The starting design is an antibody Fv that sits against bacterial glycine cleavage system H protein, with CDR-H3 on a largely nonpolar patch, CDR-H2 on a surface loop, and basic light-chain residues facing acidic ones. Nothing here is measured in a lab: every structure and every outcome is a computed prediction.

Target sequence: MSDKKYSREHEWVETGADGIATIGITVHAQDALGDVVFVDLPEVGRVLAAGEVAGVVESVKAAADVYAPLSGEVTEVNEGLRNDPSLANSDPLGAGWFFRVRPSAPDEFGTLLDEPGYAEFVKSAS

Starting design: VH: EVQLQQSGPELVRPGASMKISCKASGYTLDNLDINWVKQSHGKNLEWIGLIMILSGFTSYNQKFKGKATLTVDKSSSTAYMELLSLTSEDSAVYYCARRSPEFFPTPALKYWGQGTTLTVSS VL: QAVVTQESALTTSPGETVTLTCRSSTGAITRRNRANWVQEKPDHLFTGLIGGTSIRLPGVPARFSGSLIGDKAALTITGAQTEDEAIYFCALKTPKQRVFGGGTKLTVL

Structure prediction before any mutation:
């Protein structure tokens, strides 16, 4: 059962038992981008504010910002993704994760969409 | 259709503060960010900053930190920009603008308000 | 800070193809700059035309296209029409900000 939450900027968020949030891009986002060839990830230790640009993803066709869906300190980045950006296409919800944060503002979780809410958001934008 | 309706023109004296409103309507009215842009009489456009409607997060052009303050009323889908300590250099037309969220991954500002003319007399 | 430079004015005729360009003082424009184009018509009527370098936004006629040409971003109007007379701004996006060009006044005679 998915426990992922979603931003309107097409990031997913999944919180582990230790309270650390893992962040990546959605299936919709990687599909719209096409073949990902480069990622720019935040530095470990950087303190992000929700809505701040945390990184960039670049495909053969386009580039997009990756926003921080939650405020917090970056605890880890996916070096595997940096070395093989195609993981963002092949496994966007798993091995294609981007970075992890320790959330600093618990009330921000209420701004995120659940899976049905995100599906409706994507559909209603058309 | 998405529309952004701004408050009307203002004539103010130096040193005053003023607040411009930007009310969003249409079926995409409660998403994403509101951007603010200044147009000076030389036709120059300058990005002031943005506010994320749902989270309230703000990001400012460094030039406008301390000059502009962005806020949002989520219940009415209205964003506000307050300009502080006005001088004649603040006389301009100010716009709010939004991205077109249905066209990811483009961050282009598709929808613009009608503009608010600010005149600061000396 | 980057300075974004555009032609100050261009003149074309109905049916002609015209290309407006956008250059950055910091170097070549790439896809990461996400060049975008905005049209200003009289009475401060702004609308976005192109985003992400080449993506046509909703309701924008097919005669408008965006591209990279050499080190510059370009807006091409193929078969210009009299209603295309307007001021066109390019803008570049970086993680930190948006920077607008000075605008090109296009006259269609």
């Amino acid at each position: 059962m998915s426990d992922k939450k979603y931003s309107r900027e097409h990031e997913w968020v999944e919180t582990g038992a230790d309270g650390i949030a893992t962040i990546g891009i959605t299936v919709h986002a990687q599909d719209a981008l096409g073949d990902v060839v480069f990622v720019d990830l935040p530095e470990v230790g950087r303190v992000l504010a929700a809505g701040e640009v945390a990184g960039v993803v670049e495909s053969v066709k386009a580039a997009a910002d990756v926003y921080a869906p939650l405020s917090g300190e970056v605890t880890e980045v996916n070096e595997g993704l940096r070395n093989d950006p195609s993981l963002a296409n092949s496994d966007p919800l798993g091995a294609g994760w981007f970075f992890r944060v320790r959330p600093s503002a618990p009330d921000e979780f209420g701004t995120l969409l659940d899976e049905p809410g995100y599906a409706e958001f994507v559909k209603s934008a058309s | 259709e998405v529309q952004l309706q701004q408050s009307g023109p203002e004539l103010v004296r130096p040193g005053a503060s003023m607040k411009i409103s930007c009310k969003a309507s249409g079926y995409t009215l409660d998403n994403l960010d509101i951007n603010w842009v200044k147009q000076s009489h030389g036709k120059n456009l300058e990005w002031i900053g943005l506010i994320m409607i749902l989270s309230g997060f703000t990001s400012y052009n460094q030039k406008f930190k301390g000059k502009a303050t962005l806020t949002v009323d989520k219940s009415s889908s209205t964003a506000y920009m307050e300009l502080l300590s006005l001088t004649s250099e603040d006389s301009a037309v100010y716009y709010c603008a939004r991205r077109s969220p249905e066209f990811f991954p483009t961050p282009a500002l598709k929808y613009w308000g009608q503009g608010t003319t600010l005149t600061v007399s000396s | 800070q980057a300075v974004v430079t555009q032609e100050s004015a261009l003149t074309t005729s109905p049916g002609e193809t015209v290309t407006l360009t956008c250059r950055s003082s910091t170097g070549a424009i790439t896809r990461r700059n996400r060049a975008n184009w905005v049209q200003e018509k009289p009475d401060h009527l702004f609308t976005g035309l192109i985003g992400g370098t080449s993506i046509r936004l909703p309701g924008v006629p097919a005669r408008f296209s965006g591209s990279l040409i050499g080190d510059k971003a370009a807006l091409t109007i193929t078969g210009a029409q009299t209603e295309d007379e307007a001021i066109y701004f390019c803008a570049l996006k970086t993680p930190k900000q948006r920077v607008f060009g000075g605008g090109t006044k296009l006259t269609v005679l």

The prefixes H: and L: mark the antibody's heavy and light chains, and residues without a prefix belong to the target. Numbering runs sequentially along each chain and follows no antibody scheme.

At the start, H:Phe104 nestles among His10, Ala29, Ala32, Leu33 and Ala64, while H:Phe57 lies against Ala49 and Glu52. Salt bridges join H:Arg99 to Glu9, L:Arg32 to Glu58, and both L:Arg34 and L:Lys93 to Asp65.

## Design 1: CDR-H2 and CDR-H3

Should we worry that H:Met52→Asn + H:Phe103→Ile might wreck binding? No, predicted binding improves greatly, and this becomes the working design.

The methionine rests on Gly51, whereas the shorter, polar asparagine only grazes Ala50 and Gly51. Neither residue at H:103 keeps a steady contact, but nearby H:Pro101 gains a backbone hydrogen bond to His10. CDR-H3 may be settling better, though neither mutation can be credited alone.

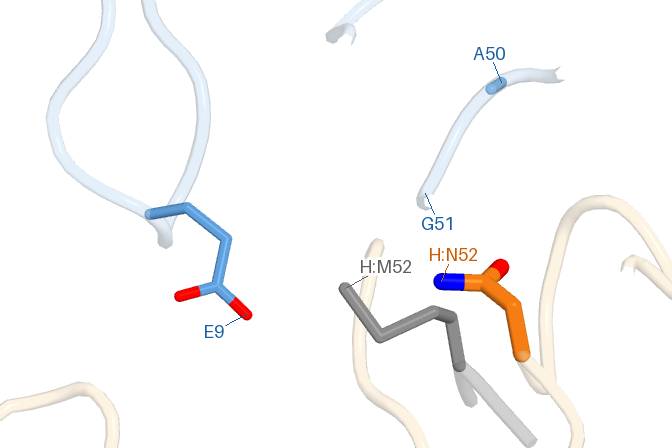
H:Met52→Asn, with the old side chain in gray, the new one in orange, and target residues Glu9, Ala50 and Gly51 in blue. In every panel, a dashed line is a polar contact in that particular model; some don't hold up in repeat predictions, and the text doesn't count them.

## Design 2: serine in CDR-H2

True or false: H:Phe57→Ser changes the working design's binding very little? False; predicted binding deteriorates, so phenylalanine stays.

The ring covers Ala49 and Glu52, which serine scarcely reaches. The alanine methyl and the glutamate's carbon stem probably need a broad nonpolar partner.

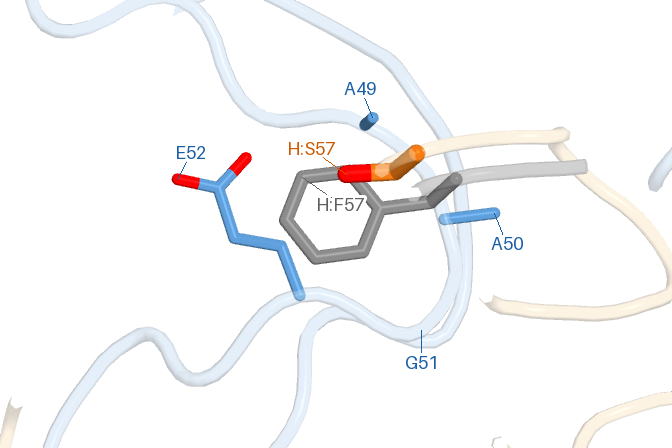
H:Phe57→Ser beside target residues Ala49 to Glu52.

## Design 3: CDR-H2 and CDR-L3

Does H:Phe57→Lys + L:Lys93→Tyr bind worse than the working design? Yes, it is predicted to be far worse, and both mutations are dropped.

The pair removes the ring on Ala49 and Glu52 along with the positive charge paired with Asp65. Neither new residue can be placed reliably, so we can say what is given up but not what replaces it.

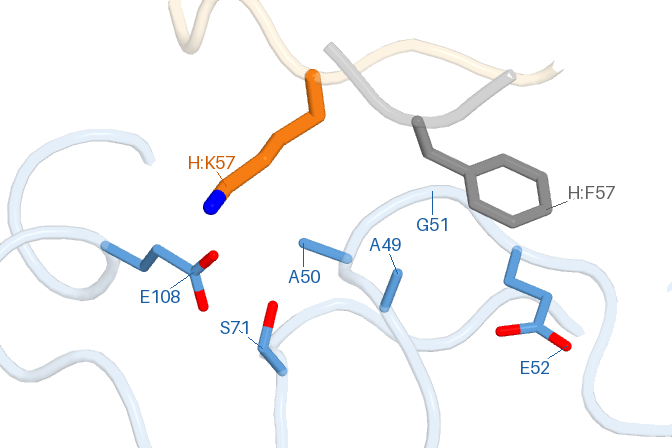
H:Phe57→Lys with target residues Ala49 to Glu52, Ser71 and Glu108.

## Design 4: two methionines

Is there reason to fear H:Asn52→Met + H:Glu102→Met? Yes, binding is predicted to worsen sharply, and the working design stands.

H:Met52 regains its original contact with Gly51. Meanwhile, H:Glu102's packing against Phe121 and Ala125 gives way to a methionine that merely brushes His10. That loss is a plausible cause, but undoing part of design 1 may matter too.

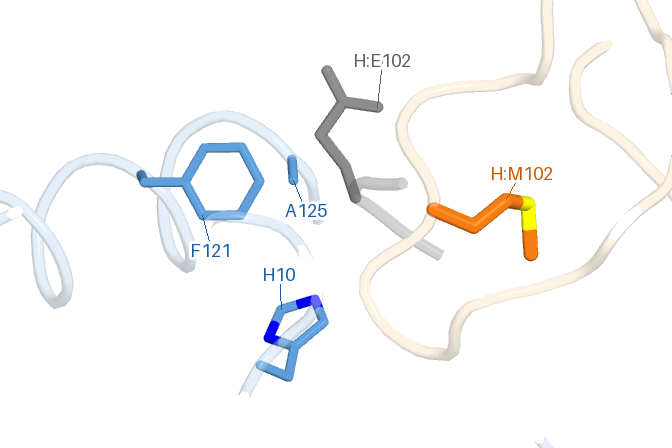
H:Glu102→Met with target residues His10, Phe121 and Ala125.

## Design 5: proline in CDR-H2

Is it true that H:Phe57→Pro makes little difference? No, modelled binding falls far below the working design's, and proline is rejected.

In place of the ring's packing on Ala49 and Glu52, proline offers only glancing contact with Ala49 and Ala50. It also restricts the backbone and removes an amide hydrogen, which may disturb CDR-H2.

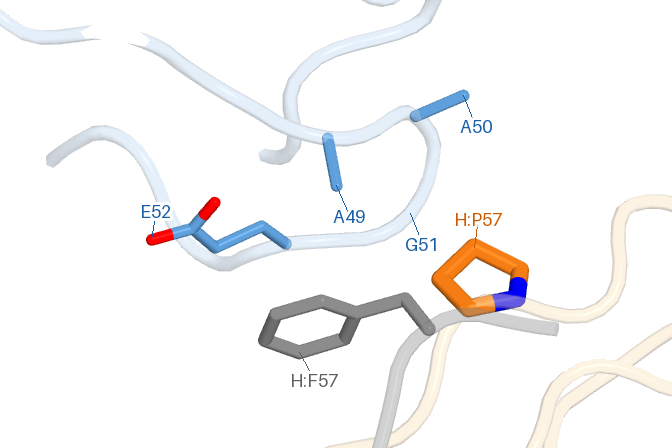
H:Phe57→Pro beside target residues Ala49 to Glu52.

## Design 6: serine in CDR-H1

Is H:Asn31→Ser worse at binding than the working design? No, the predictions are comparable, and asparagine is retained.

A faint contact with Glu9 becomes a faint one with Arg8, suggesting a peripheral position. Elsewhere, H:Pro101 loses its hydrogen bond to His10 and H:Glu102 leaves Phe121, so a lost contact does not always carry a visible cost.

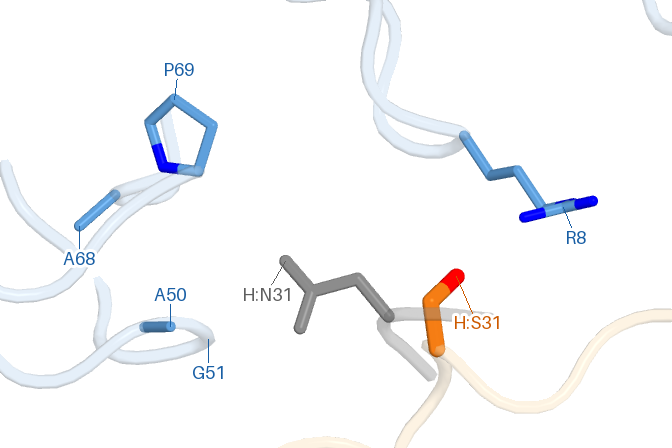
H:Asn31→Ser with target residues Arg8, Ala50, Gly51, Ala68 and Pro69.

## Design 7: CDR-L1 and CDR-L2

Might L:Arg32→Asn + L:Pro58→Ile ruin binding? No, the pair seems to leave predicted binding alone, and it is not carried forward.

Arginine lies against Phe38 and forms a salt bridge with Glu58, while asparagine meets Ala63 instead. L:Ile58 just reaches Ala125, where proline has no lasting contact, and L:Arg34 picks up Ala64. Either this salt bridge contributes little or the gains offset its loss.

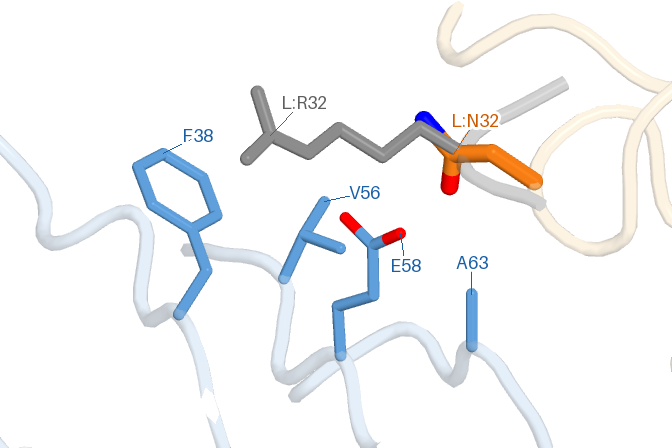
L:Arg32→Asn with target residues Phe38, Val56, Glu58 and Ala63.

## Design 8: leucine in CDR-H2

True or false: H:Phe57→Leu leaves binding much as it is in the working design? False; computed binding weakens, and leucine is set aside.

Leucine still sits against Ala49 and Glu52, so the contacts alone do not explain the drop. A flat aromatic face may cover this surface better than a branched chain can.

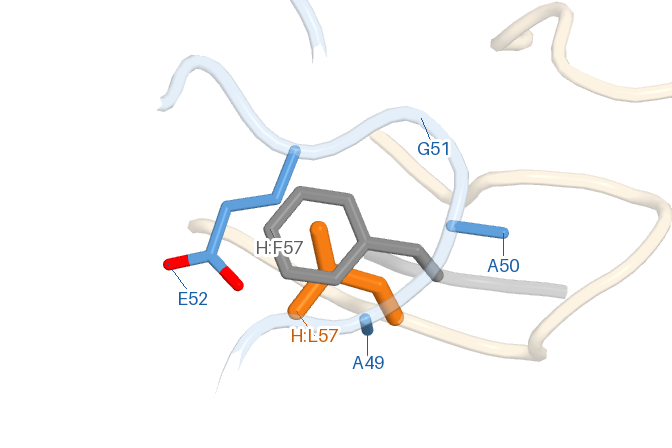
H:Phe57→Leu beside target residues Ala49 to Glu52.

## Design 9: asparagine and leucine

Is H:Phe57→Asn + H:Ile103→Leu a poorer binder than the working design? Yes, far poorer in the prediction, so neither mutation is kept.

Asparagine trades the ring's packing for a hydrogen bond to the Ala50 backbone, and H:Ser55 stops packing against Ala50. Position H:103 has no steady contact either way. New contacts elsewhere, including H:Phe104 with Ala32 and H:Pro105 with Ala62, do not compensate. The missing ring is a likely contributor, given the single mutations at H:57.

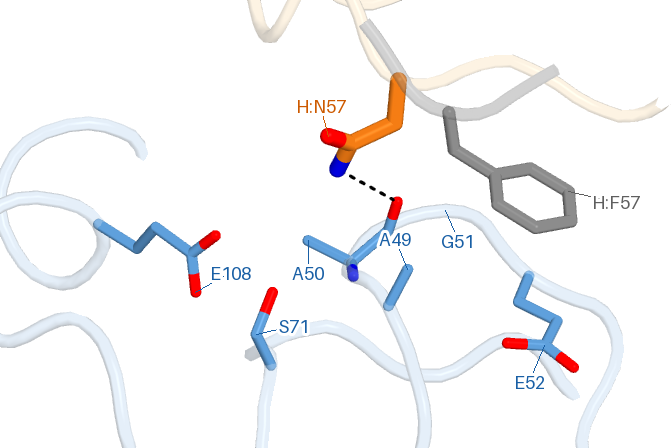
H:Phe57→Asn with target residues Ala49 to Glu52, Ser71 and Glu108.

## Design 10: leucine in CDR-H3

Should we worry that H:Phe104→Leu might spoil binding? No, it is predicted to enhance it, and leucine joins the working design.

Phenylalanine contacts His10, Ala29, Leu33 and Ala64, whereas leucine concentrates on the helical residues Ala29, Ala32 and Leu33. Backbone hydrogen bonds appear from H:Glu102 to His10 and from H:Ile103 to His28, and H:Pro105 comes to rest on Glu9. The smaller side chain probably lets the loop seat more closely.

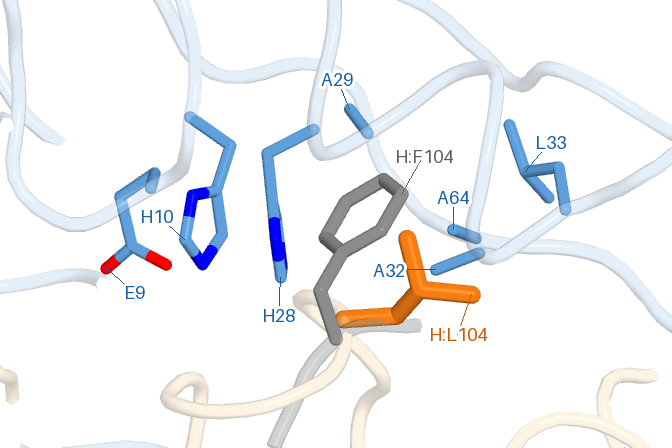
H:Phe104→Leu among target residues including His10, His28, Ala29, Ala32 and Leu33.

## Design 11: glycine in CDR-H3

Is it true that H:Glu102→Gly hardly affects the working design? No, predicted binding declines, and glutamate stays.

Glycine keeps the backbone hydrogen bond to His10 but has no side chain to lay against Phe121 and Ala125. H:Pro101 takes up contact with Phe121 and loses its bond to His10, while H:Ile103 gains one. Lost packing and a more flexible loop could both contribute.

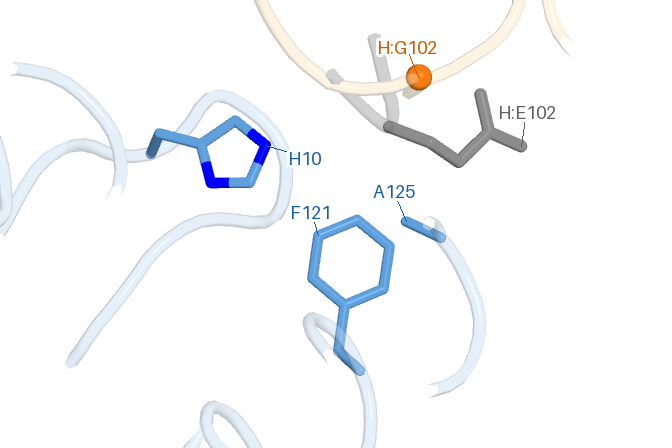
H:Glu102→Gly with target residues His10, Phe121 and Ala125.

## Design 12: two tryptophans

Does H:Pro105→Trp + L:Gly52→Trp bind less well than the working design? Yes, modelled binding is much worse, and both are discarded.

Proline fits against Glu9, Ala64 and Tyr67 and bonds backbone to backbone with Asp65, as the glycine does with Ala63. H:Trp105 spreads onto His10, Ile25, Ala29 and Leu33, and L:Trp52 meets Leu33 and Ala62, but both backbone bonds vanish. So do the contacts of L:Arg34 with Val56, L:Ser54 with Lys61 and L:Ile55 with Ala62. The added bulk seems to wedge the backbones apart.

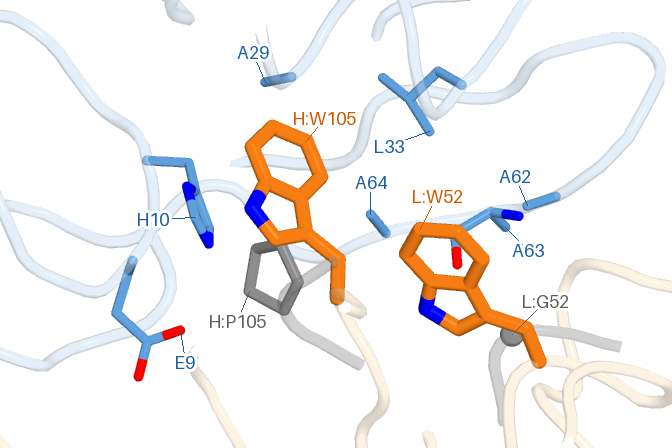
H:Pro105→Trp + L:Gly52→Trp with target residues Glu9, His10, Ala29, Leu33 and Ala62 to Ala64.

## Design 13: arginine in CDR-L2

Is L:Ser54→Arg cause for concern? Yes, binding is predicted to worsen, so serine remains.

Serine forms a hydrogen bond with the Lys61 backbone, whereas arginine only skims that residue. L:Gly52 also loses its bond to Ala63, although L:Arg31 gains one to the Ser59 backbone. A long, positive side chain may fit poorly this close to a lysine.

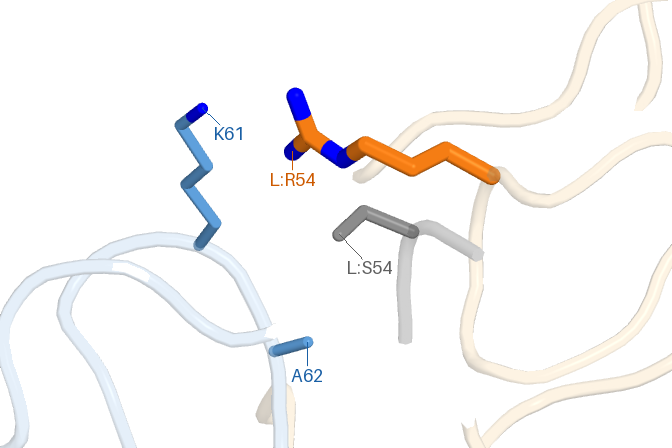
L:Ser54→Arg beside target residues Lys61 and Ala62.

## Design 14: two positions in CDR-L2

True or false: L:Gly52→Ile + L:Ile55→Asp changes binding very little? False; expected binding deteriorates, and the working design is unchanged.

L:Ile52 exchanges glycine's backbone bond to Ala63 for marginal contact with Ala62 and Ala63. The charged L:Asp55 gives up the nonpolar contact with Ala62. In CDR-H3, H:Pro101 releases His10 and H:Glu102 leaves Phe121 and Ala125, suggesting a wider shift that either mutation could cause.

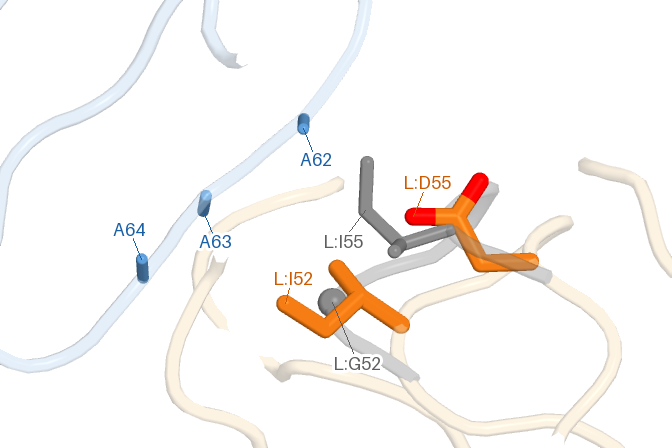
L:Gly52→Ile + L:Ile55→Asp beside target residues Ala62 to Ala64.

## What this target wants

The best overall is design 10, which carries H:Met52→Asn + H:Phe103→Ile + H:Phe104→Leu. It is predicted to bind far better than the start, and its interface is modelled with confidence.

Final design: VH: EVQLQQSGPELVRPGASMKISCKASGYTLDNLDINWVKQSHGKNLEWIGLINILSGFTSYNQKFKGKATLTVDKSSSTAYMELLSLTSEDSAVYYCARRSPEILPTPALKYWGQGTTLTVSS VL: QAVVTQESALTTSPGETVTLTCRSSTGAITRRNRANWVQEKPDHLFTGLIGGTSIRLPGVPARFSGSLIGDKAALTITGAQTEDEAIYFCALKTPKQRVFGGGTKLTVL

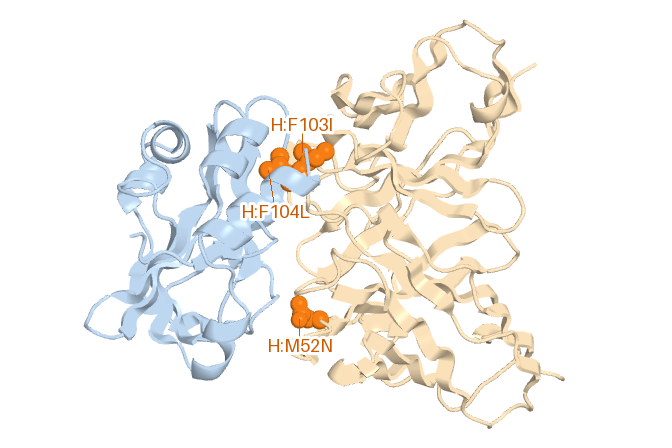
The whole final complex, with the target pale blue, the binder pale orange, and side chains that differ from the start as orange spheres.

The predictions favor a CDR-H3 seated closely enough for its backbone to bond with His10, His28 and Asp65. Leucine suits the nonpolar helix face better than phenylalanine at H:104, with glutamate at H:102 reaching Phe121 and Ala125 and a compact proline at H:105. Position H:57 has the opposite preference: its aromatic ring outdoes leucine, serine and proline. H:Asn52 and H:Ile103 are supported only as a pair.

In CDR-L2, the favored arrangement keeps L:Gly52 and L:Ser54 small beside the target's backbone, with nonpolar L:Ile55 on Ala62. Basic residues complement Glu9, Glu58 and Asp65, although no design isolates a salt bridge, and L:Arg32 appears replaceable in the pair tested. The predictions argue against removing the H:57 ring, stripping the H:102 side chain, or adding bulk where the two backbones meet.